Client: My target is an HTH cro/C1-type domain-containing protein, and my binder is an antibody Fv.

Target: MRNRLRELRTERGWTQEELGNKLGVSRYAVLALETDKHDPSLDLAYRLSSVFRLPLEQIFDNPYWQE

Starting Fv: VH: QVQLVQSGAEVKKPGASVKVSCKASGYNLTTYDINWVRQATGQGLEWMGWMNFELGFIGYAQKFQGRVTMTRNTSISTAYMELSSLRSEDTAVYYCARFYDEDYDSTGEGTDVWGQGTTVTVSS VL: QSVLTQPPSVSAAPGQKVTISCSGSSSNIGEHSVYWYQQLPGTAPKLLIYSNNKRASGIPDRFSGSKSGTSATLGITGLQTGDEADYYCGTDTDGSNEFFVFGGGTKLTVL

The predicted pose of the binder on its target:
Amino acid sequence: MRNRLRELRTERGWTQEELGNKLGVSRYAVLALETDKHDPSLDLAYRLSSVFRLPLEQIFDNPYWQE
Amino acid sequence: QVQLVQSGAEVKKPGASVKVSCKASGYNLTTYDINWVRQATGQGLEWMGWMNFELGFIGYAQKFQGRVTMTRNTSISTAYMELSSLRSEDTAVYYCARFYDEDYDSTGEGTDVWGQGTTVTVSS
Amino acid sequence: QSVLTQPPSVSAAPGQKVTISCSGSSSNIGEHSVYWYQQLPGTAPKLLIYSNNKRASGIPDRFSGSKSGTSATLGITGLQTGDEADYYCGTDTDGSNEFFVFGGGTKLTVL
């Protein structure tokens, strides 16, 4: 799933380890999400929304949303 | 207190497959990653891949793409690494390990944890 | 033929100091934290250093690490015969197919 995770994380000065700590996962799970290797569960997506304090649509591209 | 206990040594013929298990023991495991690393006799360490146990996320080293499969059974806290189409150069000690992550220390010990290693011998 | 290059061996007398180098590139050491591992004969590796220069729990302060540009160095002072082991550097990468890479290893002999 296309996403802005790396951009949003680096804007806040967080390492992959620091974001992982906030989510309860390792830096490798963060890397896997950032590089589009795996999609998050809905639960993990909302945890990301909470951590960044952004709506999901500002974190992940909705491929089904038509402008 | 956290330990990784691996399955016993195996002898295989070329073309066969091997499946190594890695059981976490000691106590309560909330989440963890497992890395797989191998080492041929007298050679260096070689990262094979990684799996997040809870989420089921997987990453394989390019060299092993297509031959390696990592799985888990969450109910018994056990991870597995299966390597297929074995060759003599796959003869090695295979380790599972929980690498250290400073800001997410899933071991609770301030360091990494390695299994004891599983010797796989591939001979004709 | 590791992406991270280490000398094959180093040696020094007990009580002396030694350094072990690890050379990489901008895409690995240049952008990521360096880890150092000790592997005593017949045992699994053990973490010594993480985040370039921080010691893992239980590691004495005579072990140190540093990073400059695309290279890293493990330092060991007050050498003891029990330090005779293989030493590996490692680092994260941003590769979609490689999350971590080890150096080729360095055999330390304490003479």
């Amino acid at each position: 799933m296309r996403n802005r995770l790396r951009e949003l994380r680096t804007e806040r000065g967080w390492t992959q380890e620091e974001l992982g700590n906030k989510l309860g996962v390792s830096r490798y799970a963060v890397l896997a999400l950032e590089t589009d290797k795996h999609d998050p569960s809905l639960d993990l997506a909302y945890r990301l929304s909470s951590v960044f304090r952004l709506p999901l649509e500002q974190i992940f591209d909705n491929p089904y949303w038509q402008e | 207190q956290v330990q990784l206990v691996q399955s016993g040594a195996e002898v295989k013929k070329p073309g066969a497959s091997v499946k190594v298990s890695c059981k976490a023991s000691g106590y309560n495991l909330t989440t963890y990653d497992i890395n797989w690393v191998r080492q041929a006799t007298g050679q260096g360490l070689e990262w094979m891949g990684w799996m997040n146990f809870e989420l089921g996320f997987i990453g394989y080293a390019q060299k092993f793409q297509g031959r390696v499969t990592m799985t888990r059974n969450t109910s018994i806290s056990t991870a597995y690494m299966e390597l297929s189409s074995l060759r003599s150069e796959d003869t090695a000690v295979y380790y599972c390990a929980r690498f250290y992550d400073e800001d997410y220390d899933s071991t609770g010990e301030g360091t990494d944890v390695w299994g004891q290693g599983t010797t796989v011998t591939v001979s004709s | 033929q590791s992406v991270l290059t280490q000398p094959p061996s180093v040696s020094a007398a007990p009580g002396q100091k030694v350094t072990i180098s690890c050379s990489g590139s901008s895409s690995n050491i240049g952008e990521h934290s360096v880890y150092w591992y000790q592997q005593l004969p017949g045992t699994a590796p053990k973490l010594l250093i993480y985040s370039n220069n921080k010691r893992a729990s239980g590691i004495p302060d005579r072990f140190s690490g540093s990073k400059s540009g695309t290279s890293a160095t493990l330092g060991i002072t007050g050498l003891q015969t029990g330090d005779e082991a293989d030493y590996y550097c490692g680092t994260d990468t941003d590769g979609s197919n490689e999350f971590f890479v080890f150096g080729g290893g360095t055999k330390l002999t304490v003479l």

Where do they meet?

Consultant: On a patch of helices and loops centered on target residues Ser26, Arg27, Tyr28 and Ala29. All structures and binding effects here are computed estimates, untested by experiment. H: and L: mark the heavy and light chains, target residues have no prefix, and numbering is sequential along each chain.

Client: H:Asn52 grazes Ala29, and L:Asp94 forms a salt bridge with Arg6. Is binding enhanced by H:Asn52→Val with L:Asp94→Tyr?

Consultant: No, predicted binding is greatly diminished. The valine rests against Tyr28 and Ala29, while the tyrosine contacts Arg6, Leu31 and Thr35 and hydrogen-bonds to Arg9, Gln16 and Glu34. However, the salt bridge disappears, H:Trp50 leaves Ala29 and Ala32, and H:Phe57 leaves Ala29. Those losses may outweigh the new contacts.

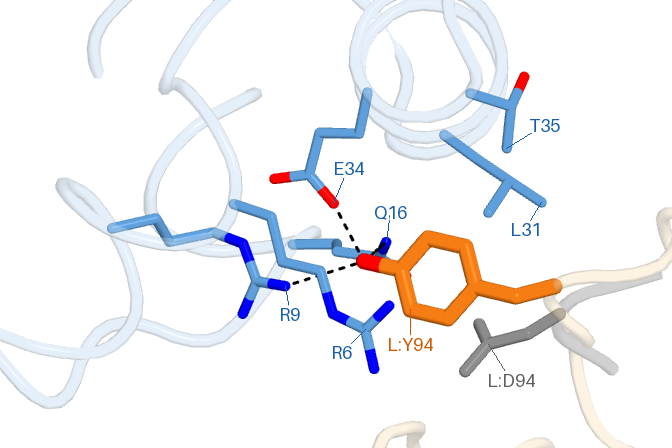
L:Asp94→Tyr near Arg6, Gln16 and Glu34, with the old side chain gray, the new one orange and target residues blue. Each close-up shows one of several predicted models, with close polar atoms joined by dashes; the text goes by what most predictions agree on, which may be fewer bonds.

Client: H:Trp50 lies against Tyr28, Ala29 and Ala32. Which binds more tightly, the H:Trp50→Tyr variant or the parent sequence?

Consultant: The parent sequence, by a wide predicted margin. The variant has no reliable placement on the target. Tyrosine's smaller, more polar ring may be a poor substitute for the broad indole on this nonpolar patch.

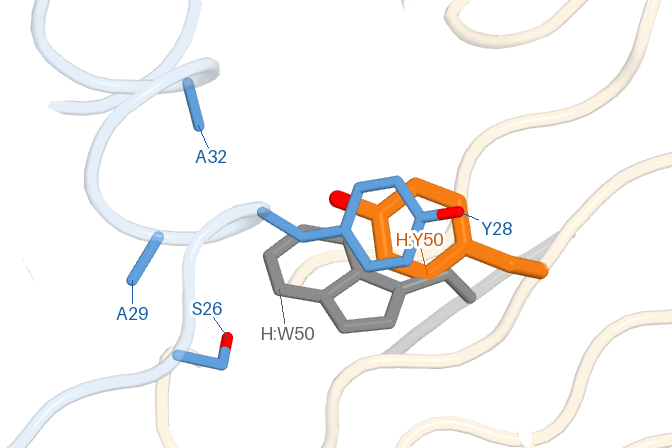
H:Trp50→Tyr beside Tyr28, Ala29 and Ala32.

Client: Would H:Trp50→Leu on that patch, plus L:Asp94→Trp at the Arg6 salt bridge, strengthen the grip?

Consultant: No, the modeled grip weakens. Leucine keeps only Tyr28, and the new tryptophan touches Arg6, Leu31 and Glu34. H:Asn52 gains a hydrogen bond to Ser26, but H:Ile58 loses its backbone bond to His38, and H:Asp101 its salt bridge to Arg27. The rearrangement seems to cost more than it returns.

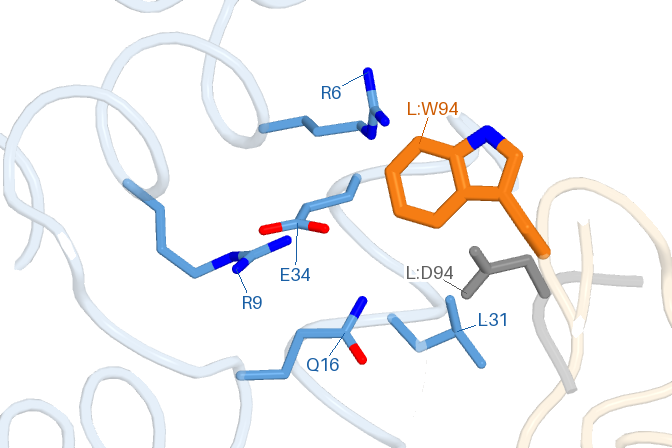
L:Asp94→Trp beside Arg6, Leu31 and Glu34.

Client: H:Asp33 hydrogen-bonds to Ser26, while H:Asp101 engages both the backbone and the charge of Arg27. How does H:Asp33→Gln with H:Asp101→Asn change affinity?

Consultant: It probably lowers it sharply, and the model finds no convincing bound arrangement. Both edits remove a negative charge, and glutamine also adds length, so either could upset these polar contacts.

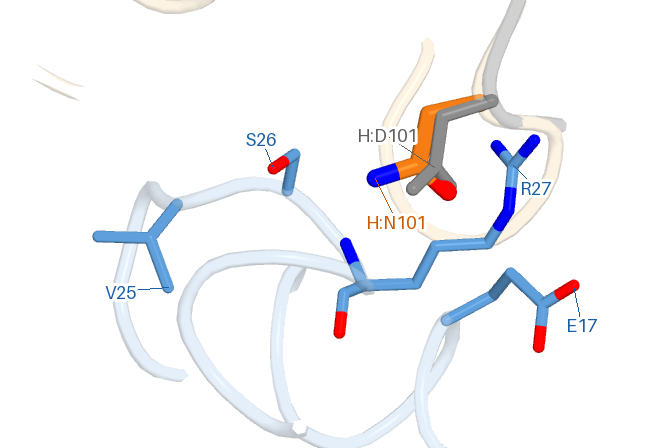
H:Asp101→Asn, overlaid on the parent sequence's pose, near Glu17, Ser26 and Arg27.

Client: H:Phe57 touches Ala29, Leu33 and His38. L:Asp92 pairs with Arg27 and hydrogen-bonds to Tyr28. How's binding affected by H:Phe57→Leu with L:Asp92→Tyr?

Consultant: Very negatively, in the prediction, with no dependable pose. Leucine offers less flat surface, and tyrosine puts neutral bulk where a salt bridge belongs. Either could be responsible.

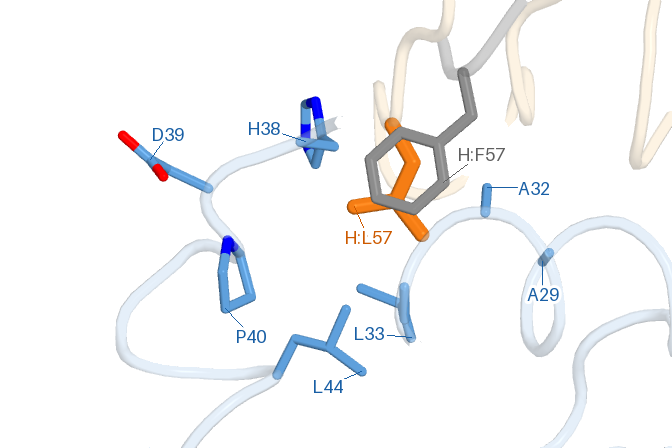
H:Phe57→Leu among Ala29, Leu33 and His38.

Client: Back at the Tyr28 patch and the Arg6 salt bridge, is H:Trp50→Phe with L:Asp94→Met tolerated without loss of affinity?

Consultant: No, much of the predicted affinity is lost. The contacts are too uncertain to describe, though a smaller ring and a missing charge are both plausible causes.

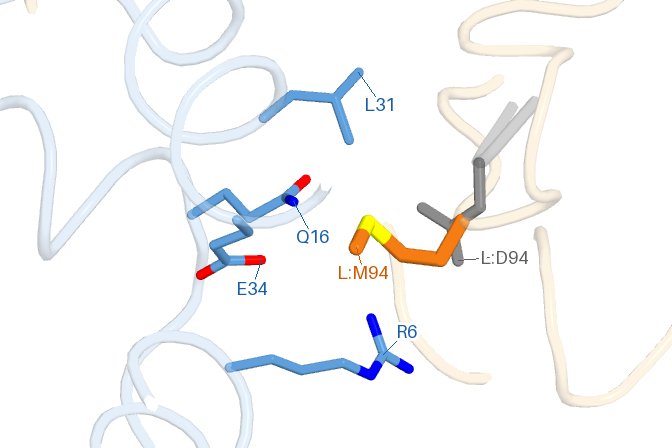
L:Asp94→Met near Arg6, Leu31 and Glu34.

Client: Is binding enhanced by H:Asp33→Gly with L:Asp92→Asn, which replace the partners of Ser26 and Arg27 respectively?

Consultant: No, it is expected to be greatly diminished, and no trustworthy complex emerges. Glycine has no side chain to offer Ser26, and asparagine keeps aspartate's shape without its charge, so two anchors may weaken together.

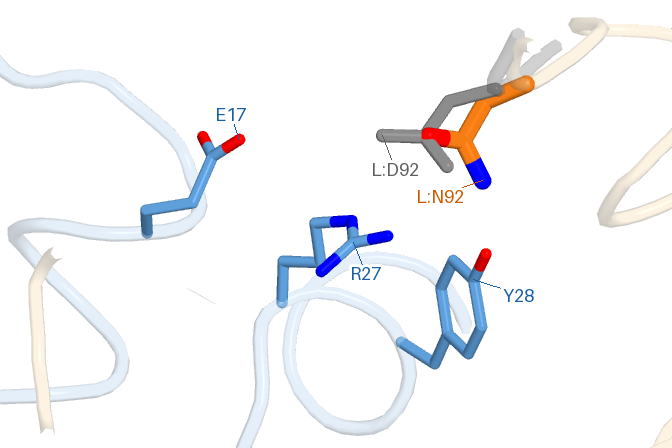
L:Asp92→Asn, overlaid on the parent sequence's pose, near Glu17, Arg27 and Tyr28.

Client: H:Gly56 only brushes His38. Compare H:Gly56→Thr with the parent sequence: which binds more tightly?

Consultant: The parent sequence is predicted to, by far. The variant's placement is uncertain, and so faint a contact doesn't explain the drop. Perhaps CDR-H2 needs a backbone turn that glycine makes easily and branched threonine resists.

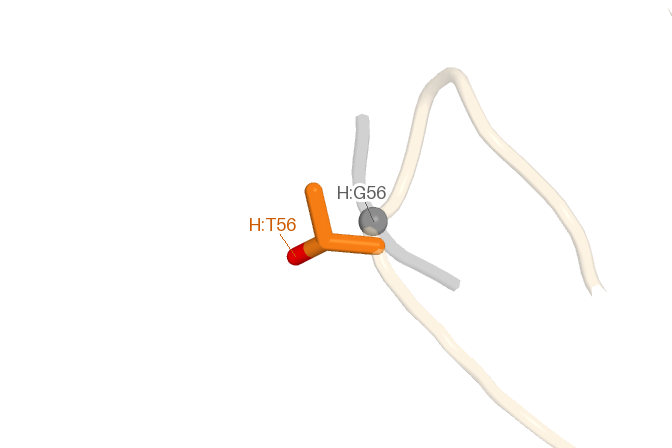
H:Gly56→Thr, with no target residue near enough to draw.

Client: The L:Ser96 backbone hydrogen-bonds to Lys37, and L:Phe99 contacts Tyr28, Leu31 and Ala32. Would L:Ser96→Glu with L:Phe99→Pro strengthen the grip?

Consultant: Yes, it strengthens predicted binding, and this variant becomes the parent sequence. Glutamate lies against Thr35, while proline keeps Tyr28 and adds a backbone hydrogen bond to Arg27. The L:Thr93 backbone also bonds to Arg27, H:Asp103 bonds to Asn21, and H:Leu55 reaches Leu44. Some contacts go, including the H:Tyr100 backbone bond to Arg27. CDR-L3 may now fit better around that arginine, but neither edit can be credited alone.

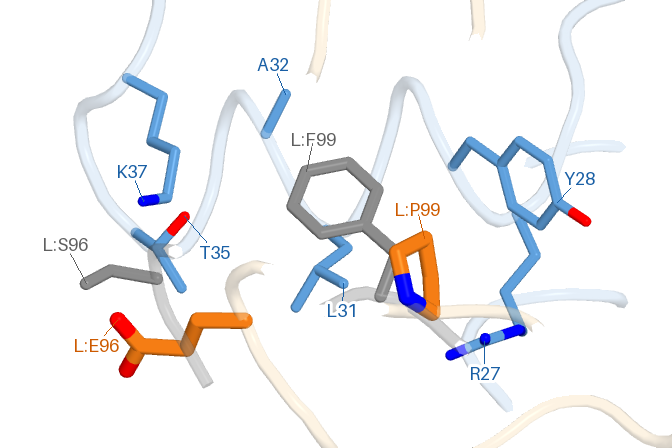
L:Phe99→Pro and L:Ser96→Glu with Arg27, Tyr28, Thr35 and Lys37.

Client: L:His32 hardly reaches Arg27. How does L:His32→Tyr change affinity?

Consultant: It probably raises it, according to the model, so the edit is kept. Tyrosine settles against Arg27, and L:Asp92 regains the packing and hydrogen bond with Tyr28 seen in the starting design. Aromatic rings suit arginine's flat, charged end, and this larger ring may help hold it in place.

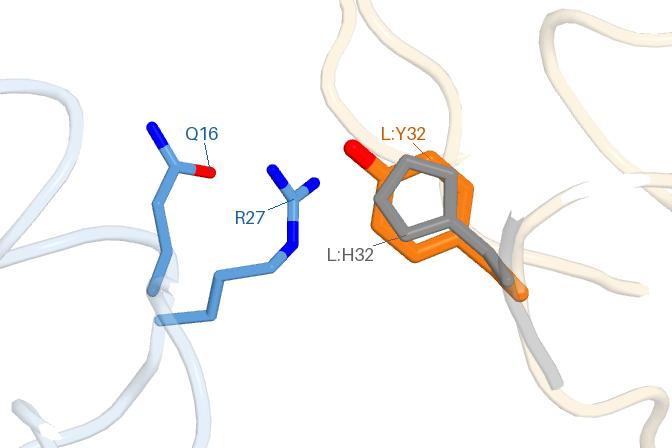
L:His32→Tyr with Gln16 and Arg27.

Client: H:Asp101 now sits near the like-charged Glu17, and H:Tyr104 touches Gly24. How's binding affected by H:Asp101→Glu with H:Tyr104→His?

Consultant: It isn't, really, as far as the predictions go, so the parent sequence stays. Glutamate contacts Ser26, and histidine touches Asn21 and Gly24. Keeping an acid and a ring may simply exchange contacts of similar worth.

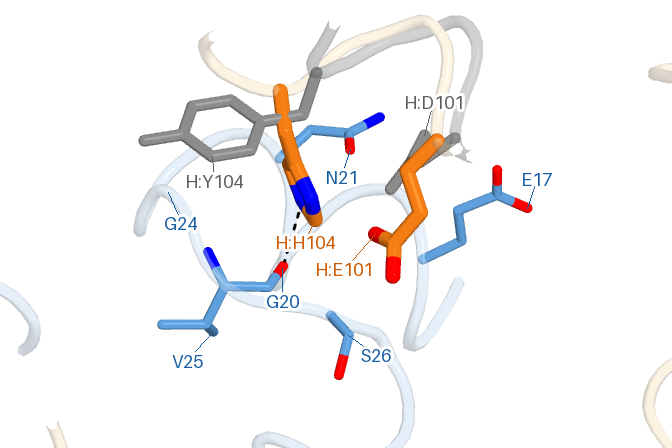
H:Tyr104→His and H:Asp101→Glu near Glu17, Asn21, Gly24 and Ser26.

Client: H:Trp50 now covers Tyr28 and Ala29. Is H:Trp50→Phe tolerated on its own?

Consultant: No, computed affinity falls steeply. Phenylalanine touches the same residues, and L:Pro99 even gains Leu31, so the contacts don't explain the loss. I infer that the indole's full size or shape matters.

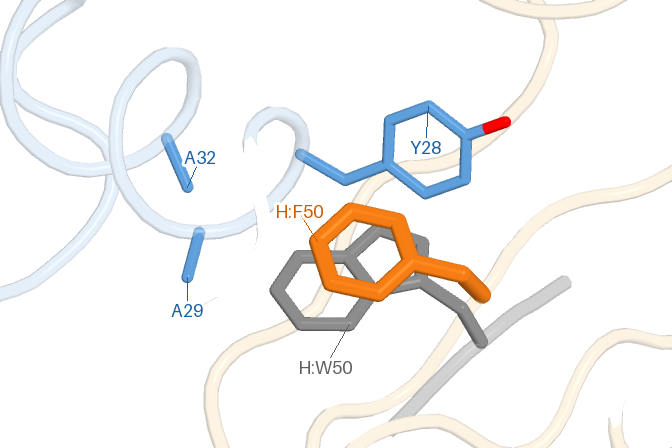
H:Trp50→Phe with Tyr28, Ala29 and Ala32.

Client: H:Phe53 has no lasting target contact, while L:Pro99 touches Tyr28 and bonds to Arg27 through its backbone. Is binding enhanced by H:Phe53→Pro with L:Pro99→Leu?

Consultant: Yes, modeled binding is enhanced, and both edits join the parent sequence. Contacts at both positions stay the same, leaving the gain unexplained. Proline might stiffen CDR-H2, or leucine might fit Tyr28 more snugly.

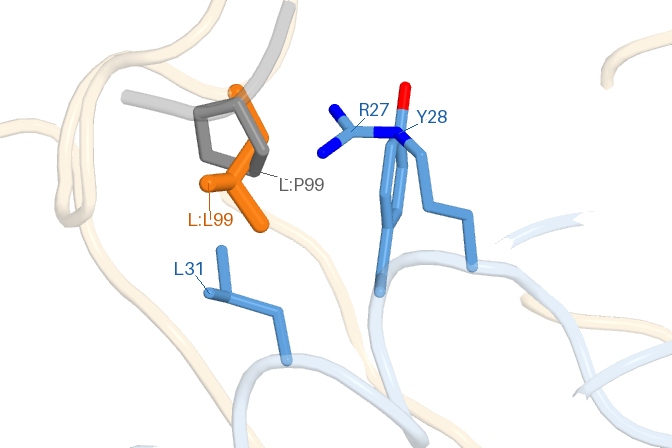
L:Pro99→Leu beside Arg27, Tyr28 and Leu31.

Client: L:Asp92 and L:Leu99 each engage Arg27 and Tyr28. Which binds more tightly, the parent sequence or a variant with L:Asp92→Ser and L:Leu99→Pro?

Consultant: The parent sequence does, and the predicted gap is large. Serine scarcely reaches Arg27, losing the salt bridge and the Tyr28 hydrogen bond. Proline keeps leucine's contacts and adds Leu31. Since proline also appears in an earlier improved variant, the missing aspartate is the likelier cause, though it isn't isolated.

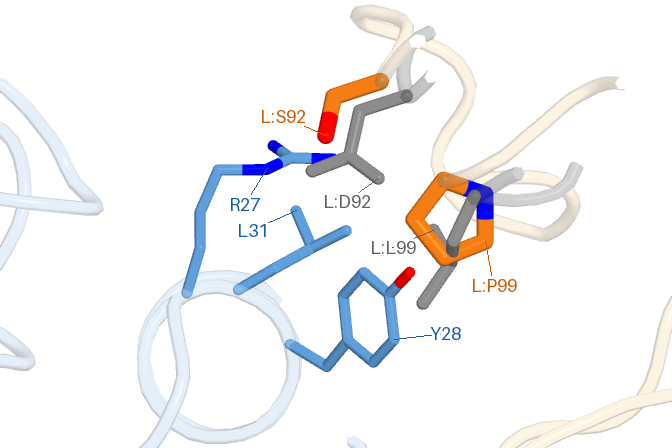
L:Leu99→Pro and L:Asp92→Ser with Arg27, Tyr28 and Leu31.

Client: L:Asn97 hydrogen-bonds to Lys37. Would L:Asn97→Asp strengthen the grip?

Consultant: No, predicted binding stays roughly where it is, and asparagine remains. Aspartate forms a salt bridge with Lys37, but the cost of drawing charges away from water may cancel the added attraction.

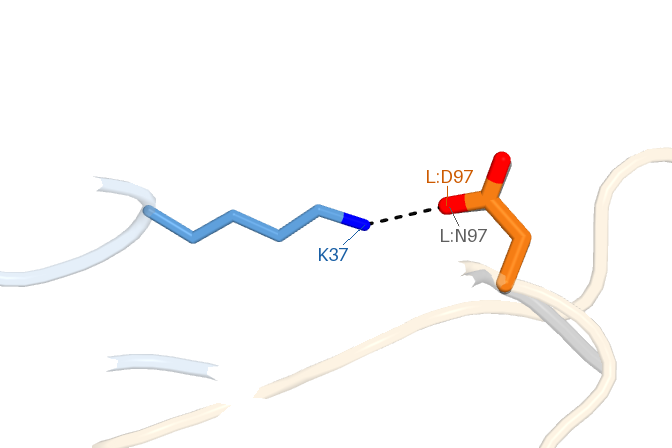
L:Asn97→Asp beside Lys37.

Client: H:Asp33 still hydrogen-bonds to Ser26. How does H:Asp33→Thr change affinity?

Consultant: It probably lowers it greatly in the model, so the edit is dropped. No well-defined pose emerges. Threonine can hydrogen-bond, but it may lack the reach or charge needed here.

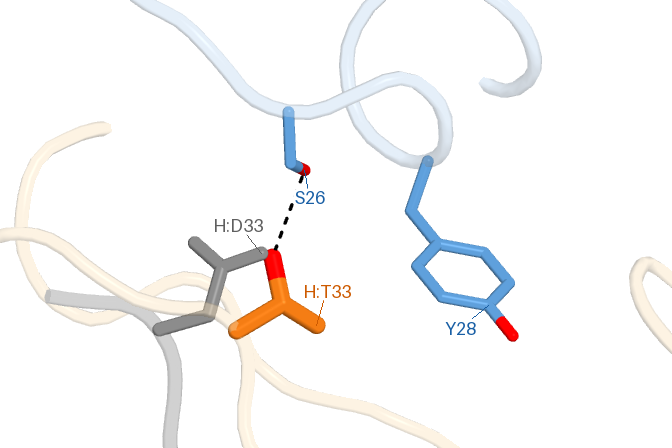
H:Asp33→Thr near Ser26 and Tyr28.

Client: Which design comes out best overall?

Consultant: The one carrying H:Phe53→Pro, L:His32→Tyr, L:Ser96→Glu and L:Phe99→Leu, the last by way of proline. It is predicted to bind far better than the start, with a confidently modeled interface.

Final Fv: VH: QVQLVQSGAEVKKPGASVKVSCKASGYNLTTYDINWVRQATGQGLEWMGWMNPELGFIGYAQKFQGRVTMTRNTSISTAYMELSSLRSEDTAVYYCARFYDEDYDSTGEGTDVWGQGTTVTVSS VL: QSVLTQPPSVSAAPGQKVTISCSGSSSNIGEYSVYWYQQLPGTAPKLLIYSNNKRASGIPDRFSGSKSGTSATLGITGLQTGDEADYYCGTDTDGENELFVFGGGTKLTVL

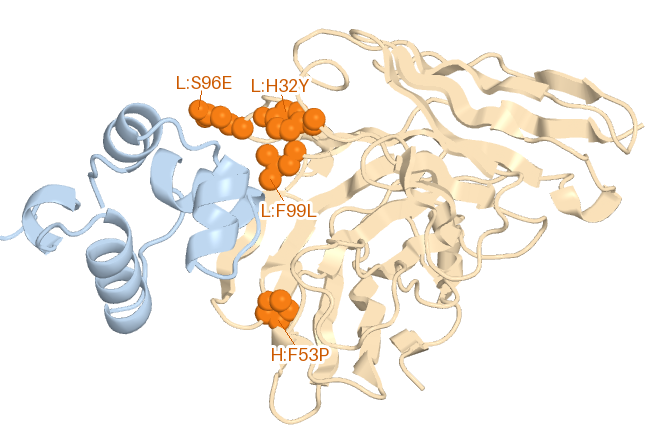
The final complex, with the target pale blue, the binder pale orange and side chains that differ from the start as orange spheres.

Client: So what does this target want from a binder?

Consultant: The predictions favor a close fit around Ser26 through Ala29. On the heavy chain, that means a short acid, H:Asp33, facing Ser26, and a broad indole, H:Trp50, over Tyr28 and Ala29. Single edits support both, and also support keeping H:Gly56. Nearby, H:Leu55 and H:Phe57 supply hydrophobic packing toward Leu44, and the H:Ile58 backbone bonds to His38, though their separate contributions are unknown.

On the light chain, the predictions favor surrounding Arg27 with an aromatic ring at L:Tyr32, a negative charge at L:Asp92, and backbone hydrogen bonds from L:Thr93 and L:Leu99, whose nonpolar side chain also meets Tyr28. The case for L:Asp92, L:Glu96, L:Leu99 and H:Pro53 rests on paired edits. There appears to be room for conservative changes at H:Asp101, H:Tyr104 and L:Asn97.

Avoid shrinking H:Trp50, putting a branched residue at H:Gly56, or neutralizing H:Asp33 or L:Asp92. Bulky replacements for L:Asp94 appear only in variants predicted to bind worse, but always alongside another edit. Added contacts, even a new salt bridge, do not guarantee better predicted binding.